A minibinder against a bacterial flavodoxin-like domain

The starting design was an 87-residue helical minibinder that laid its third helix across a bacterial flavodoxin-like domain-containing protein, with support from its second helix. All structures and binding effects described here were computed, not measured.

Target sequence: MAKALIVYATRTGETEKIANLIAEGIRFSGHEAEVKKVTDVKKEDDLKGFDAVVLGSPTYHGEMVQGMKTLLFMAEKAELNGKVGGAFGAFGWSGEAPDRIFDTMKNIYQMNMVTAPLRLKAAGLGGGMKMAQDYGREIAEKFA

Starting binder sequence: DAVEKMKKYLEEINKKDKLNEEEYNYFLEKAKNILNYMPNLTKSDKIESYMLLQLVAYFKLKGDKKSFEKQKKKLKEFIEKIKKKEQ

In silico complex, binder last:
Amino acid sequence: MAKALIVYATRTGETEKIANLIAEGIRFSGHEAEVKKVTDVKKEDDLKGFDAVVLGSPTYHGEMVQGMKTLLFMAEKAELNGKVGGAFGAFGWSGEAPDRIFDTMKNIYQMNMVTAPLRLKAAGLGGGMKMAQDYGREIAEKFA
Amino acid sequence: DAVEKMKKYLEEINKKDKLNEEEYNYFLEKAKNILNYMPNLTKSDKIESYMLLQLVAYFKLKGDKKSFEKQKKKLKEFIEKIKKKEQ
């Protein structure tokens, strides 16, 4: 049984909904998932002790939310190398934040990433719930 | 050399009036590639470089000259910081 941490930043609640659905996908696969708001991650030790770390932010002006930026710098001391990673976010017009989070986790932290970041306009649109749950299943598959 | 690659990136993007989507994707891939040539930089410096490189490309894509000039100044200052660390 593996354990995942899902951390999200949100402004409208849409990225939070995606985070919870990803967590459901991990739990459906027989693993543990903890969901935290980015403001509840106070220190690098809060990111330790997990087999996967999944990070999410919406996109505003081509950027992720500031709290998620701060977390990415804090994560330098969180020993993420080799751990399973994923990135996600809700978007309105464009969705650069999930890509930038994903690339940081992959190329700078050397994490064991799933295939791609998850970008959704909303969890309730166009099969978004299933896509988010399937993303959680994809993360859980990397535990084996 | 990371310093020279970032300087060339900035020189190339500065010559453009605005980016189309294809050019934007080119610069994003170039920014990712530059990270591979920074083995001596801290992870925090790599994150900062990547964020600055992405943002200058983003504002050039959007045609937001004010924001581009602001991010260009930040990237120039960062490049000089890294240059001094390598000496």

At one end of the third helix, binder K43, S44, K46, I47 and E48 covered a patch formed by target F73, E76, T104, I108 and Y109. Farther along, binder Y50 and Q54 hydrogen-bonded to target D103 and R100, respectively, while binder M51, L55 and Y58 reached the target's H61 to M64 loop. From the second helix, Y24, K32 and L35 met target R100, D103 and I108. Each mutant was made from and compared with the baseline, the best design up to that point.

The bottom line on Q54F was poorer predicted binding. The glutamine had rested against target R100 and hydrogen-bonded to it. A phenyl ring cannot make that bond, which may explain the loss, although the mutant could not be placed reliably.

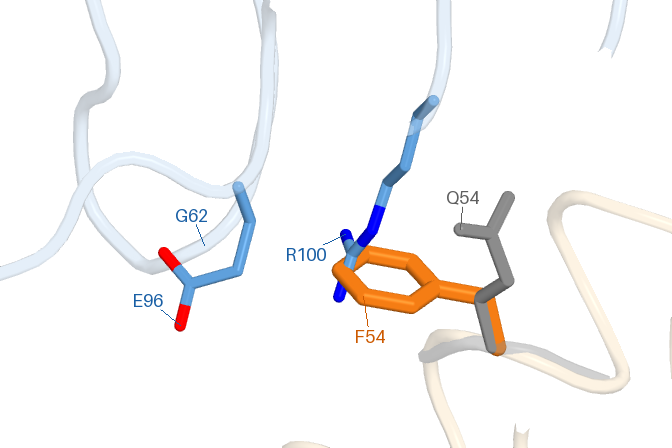
Q54F overlaid on the earlier pose near target G62, E96 and R100, with the old side chain gray, the new one orange and target residues blue. Only one of the repeated predictions is pictured each time, with dashes for its possible hydrogen bonds; a bond that most other predictions lack is treated as absent in the text.

The modelled interaction between the target and the Y50K mutant suffered badly. Tyrosine had leaned on target D103 and hydrogen-bonded to it, and no dependable arrangement emerged with lysine. Although lysine can pair with aspartate, this site seemed to need an uncharged side chain with more nonpolar bulk.

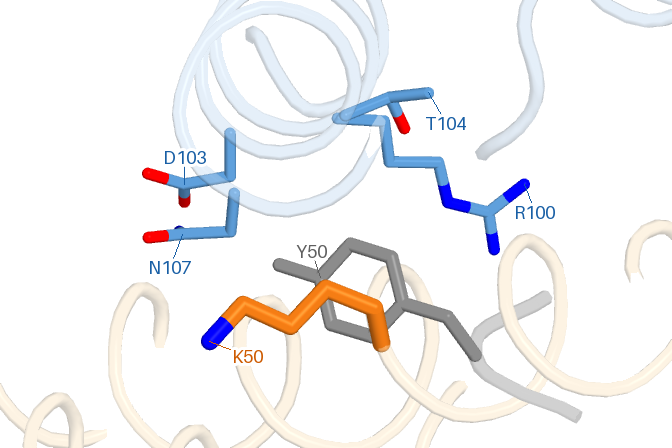
Y50K with target R100, D103, T104 and N107.

Predicted binding strength for Q54R was lower than for the baseline. The new contacts were uncertain, but replacing a neutral partner of target R100 with another arginine plausibly brought like charges together.

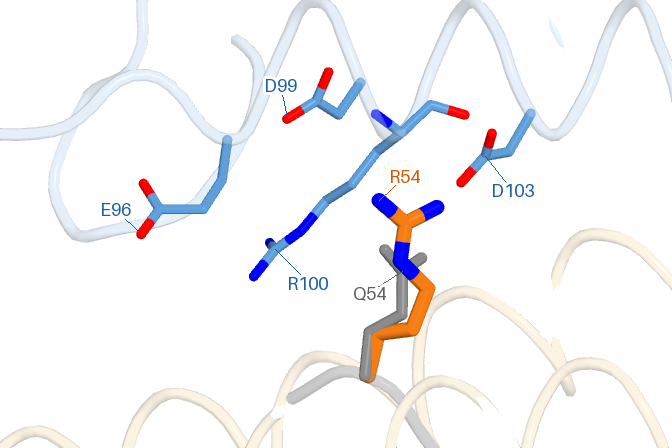
Q54R with target E96, D99, R100 and D103.

Carrying S44A, the binder was predicted to bind worse than the baseline. Serine had touched target F73 and hydrogen-bonded to target E76. The mutant's position was unresolved, but since alanine lacks only the hydroxyl, that bond probably mattered.

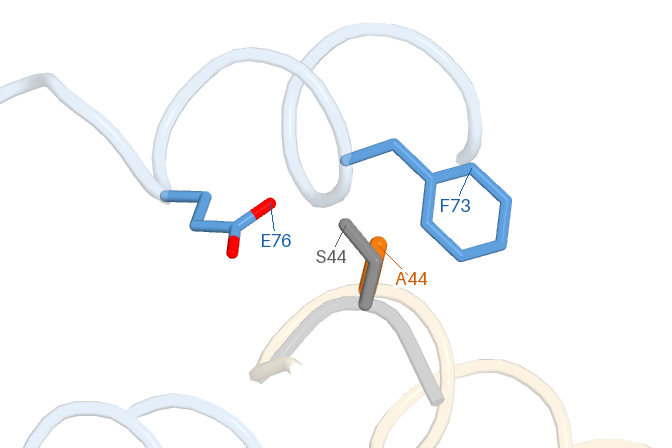
S44A with target F73 and E76.

For L55N, the verdict was improved predicted binding, and this mutant became the baseline. Leucine had lain against the acidic target E63, whereas asparagine hydrogen-bonded to target R100. Binder Y24 lost its own bond to that arginine. A small amide apparently suited these charged surroundings well enough to make the exchange worthwhile.

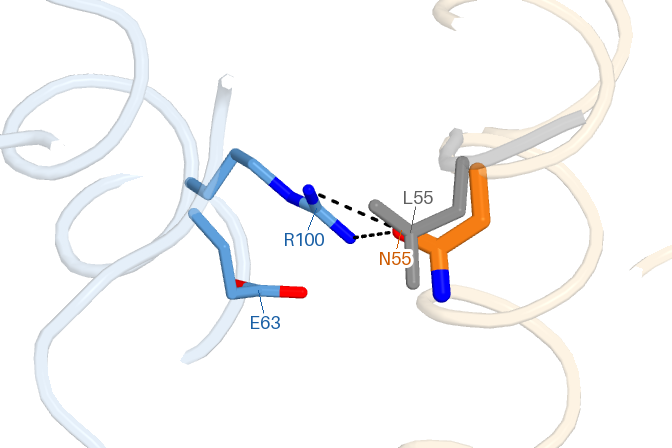
L55N with target E63 and R100.

The computed interaction benefited from K46M, which was also carried forward. Both lysine and methionine rested on target I108, so the partner did not change. The gain may have come from removing a charge beside a hydrophobic side chain.

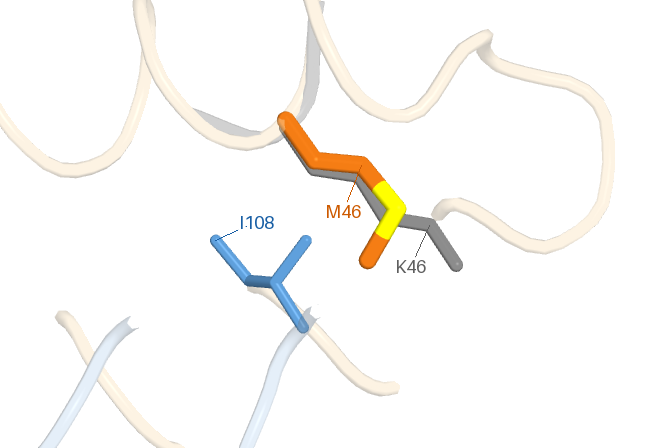
K46M with target I108.

Binding strength for Y50R was predicted to fall far below the baseline. By this stage the tyrosine lay against target D103 and I108 without its earlier hydrogen bond. Arginine gave no trustworthy placement and, like lysine, suggested that a positive charge was unwelcome here despite the nearby aspartate.

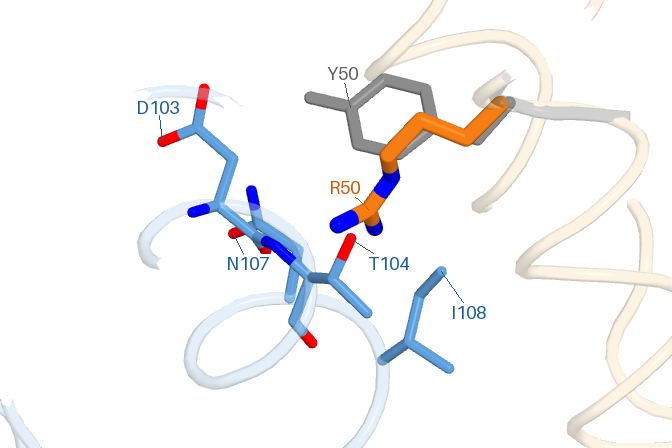
Y50R overlaid on the earlier pose near target D103, T104, N107 and I108.

With E48V, the binder was expected to bind much like the baseline, and the mutation was not kept. Valine touched target F73 as glutamate had, while binder M51 lost contact with target M64. A more hydrophobic neighbor for the aromatic ring thus brought no net advantage.

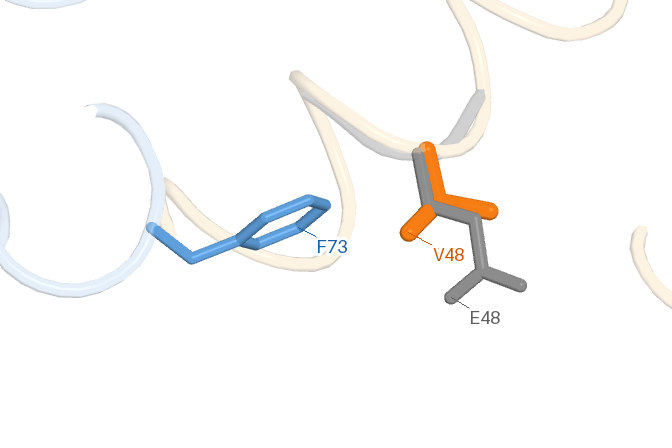
E48V with target F73.

The result of Q54E was much poorer predicted binding. In this baseline, glutamine lay against target R100 without a hydrogen bond. Glutamate could in principle form a salt bridge there, but the complex was too uncertain for contacts to explain the result. Aromatic, positive and negative replacements had all fared worse than the neutral amide.

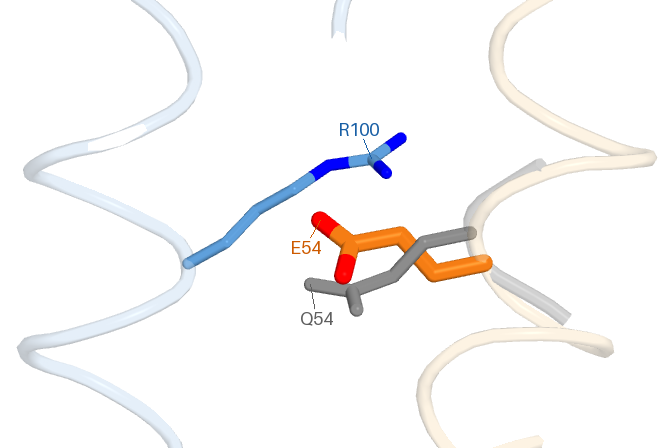
Q54E with target R100.

The modelled interaction with the K43D mutant suffered severely. Lysine, near the start of the third helix, had stretched along target E76, I108 and Y109, with its backbone hydrogen-bonded to that glutamate. The mutant had no well-defined position, but aspartate was probably too short to cover this patch and may have been repelled by target E76.

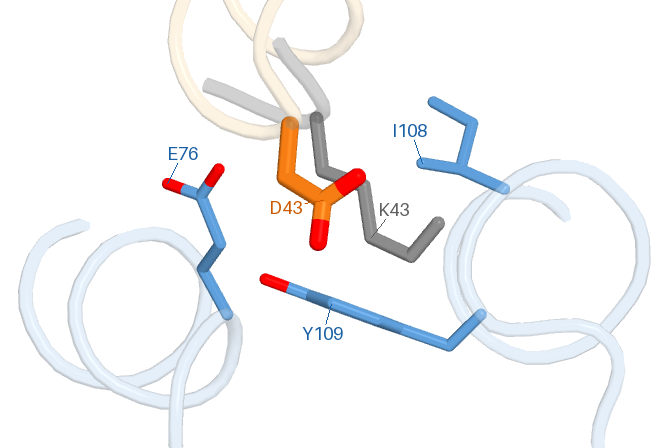
K43D overlaid on the earlier pose near target E76, I108 and Y109.

Computed binding strength for T42N+K43Y+N55Q was far lower than for the baseline. Binder T42, in the loop before the third helix, had only grazed target E76, whereas K43 had spanned target E76, I108 and Y109, and N55 had bonded to target R100. Disturbing either of those firmer attachments could have been costly, but with simultaneous changes and no reliable structure, no single mutation could be blamed.

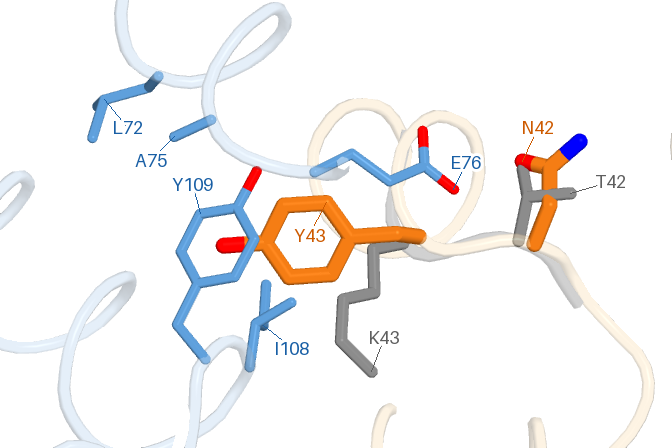
K43Y and T42N overlaid on the earlier pose near target L72, A75, E76, I108 and Y109.

Carrying K32T, the binder was predicted to bind far worse than the baseline. This second-helix lysine had formed a salt bridge with target D103 in the starting design and now rested on target N107. The mutant's contacts could not be established. Threonine may have lacked the reach, and its branching near the backbone is also less favorable in a helix.

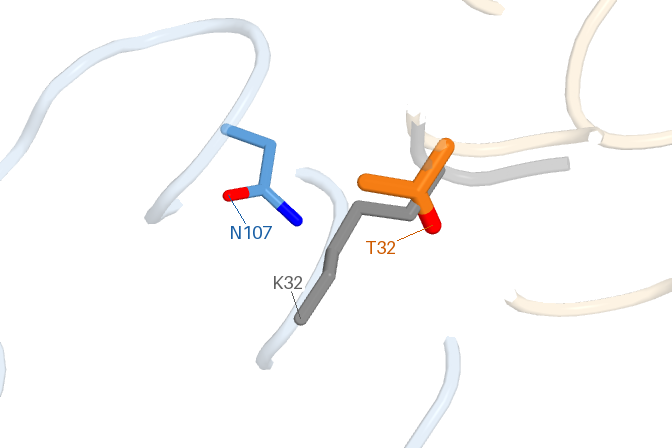
K32T with target N107.

The bottom line on K43F was a large drop in predicted binding. No convincing arrangement replaced the lysine's contacts with target E76, I108 and Y109. Taken with the aspartate result, this suggested that the site favored lysine's particular combination: a flexible hydrocarbon stem for the nonpolar residues and a positive charge near the acid.

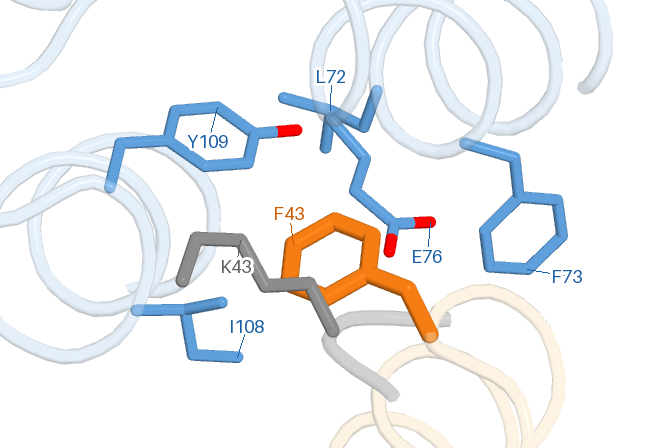
K43F with target L72, F73, E76, I108 and Y109.

The modelled interaction benefited greatly from T42S+I47V+Y50L, and all three mutations entered the baseline. Serine only brushed target E76, as threonine had. Valine kept isoleucine's contacts with target F73, I108 and Y109 but no longer reached target T104. Leucine stayed on target I108 and gave up tyrosine's contact with target D103. Elsewhere, binder K32 gained contact with target D103, and binder K43 formed a hydrogen bond to the backbone of target I108. Smaller nonpolar side chains may have let the helix seat better and opened the aspartate to the lysine, though the credit could not be divided among the mutations.

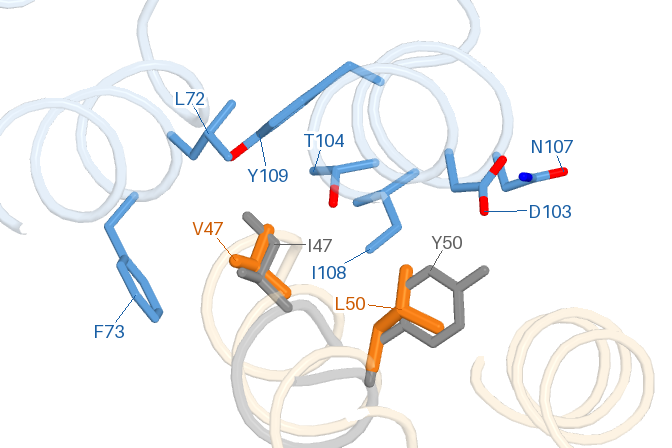
I47V and Y50L with target L72, F73, D103, T104, N107, I108 and Y109.

Predicted binding strength for L35W was far below the baseline. Leucine, on the second helix, had fitted against target N107 and I108. The much larger indole probably crowded this spot, although the mutant's structure was too uncertain to confirm a clash.

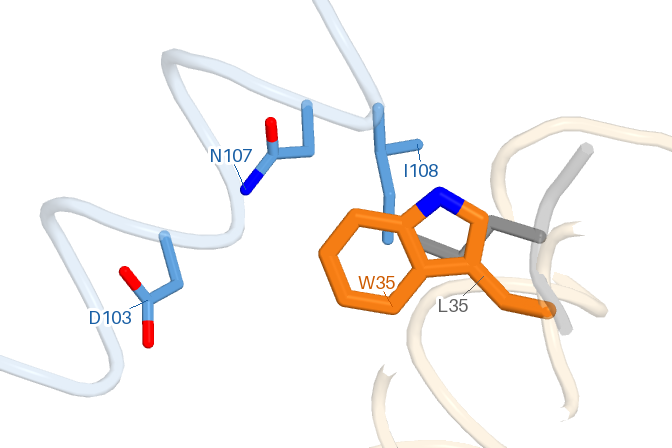
L35W with target D103, N107 and I108.

With M46Q+Q71F+K76Q, the binder was expected to bind about as well as the baseline, which stayed unchanged. Glutamine lay on target I108 as methionine had, while binder positions 71 and 76, on the fourth helix, made no lasting contact before or after. This fitted the idea that position 46 gained more from being neutral than from being hydrophobic, although offsetting effects could not be excluded.

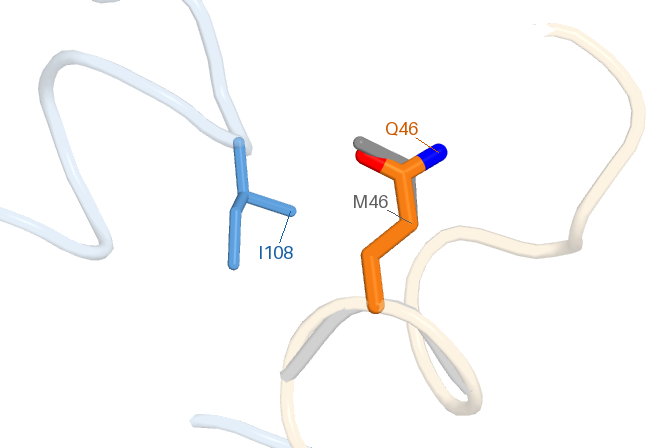
M46Q with target I108.

The best design overall was T42S+K46M+I47V+Y50L+L55N, which had a confidently modelled interface and was predicted to bind far better than the starting design.

Final binder sequence: DAVEKMKKYLEEINKKDKLNEEEYNYFLEKAKNILNYMPNLSKSDMVESLMLLQNVAYFKLKGDKKSFEKQKKKLKEFIEKIKKKEQ

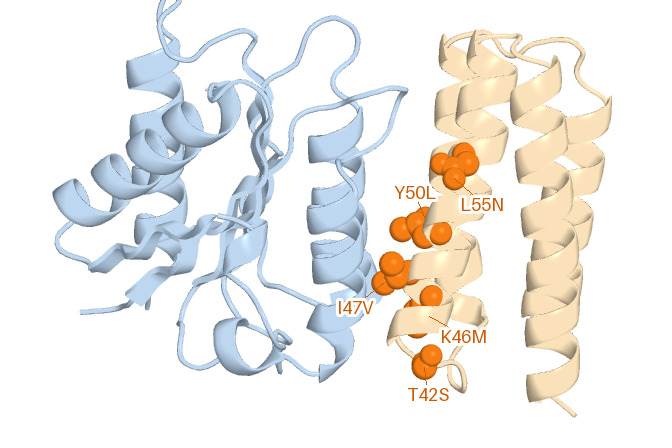
The whole final complex, with the target pale blue, the binder pale orange and the side chains that differ from the start as orange spheres.

The predictions favored a binder that covered the target's F73, I108 and Y109 patch with uncharged side chains of modest size: L35, M46, V47 and L50, the last two tested only together and alongside S42. Around them, long lysines were preferred, with binder K32 forming a salt bridge to target D103 and binder K43 spanning target E76, I108 and Y109. Neutral polar groups suited other charged sites, with the hydroxyl of binder S44 at target E76 and the amides of binder Q54 and N55 at target R100. Binder M51, on target K69 and F73, and binder Y58, on target H61, G62 and E96, completed the interface but were never varied, while position 48 accepted either glutamate or valine.

The predictions disfavored a positive charge at binder position 50, a charge or a phenyl ring at 54, aspartate or an aromatic ring at 43, tryptophan at 35, threonine at 32 and loss of the hydroxyl at 44. Simply facing a charged target residue with the opposite charge was a poor guide, and size and fit appeared to matter at least as much.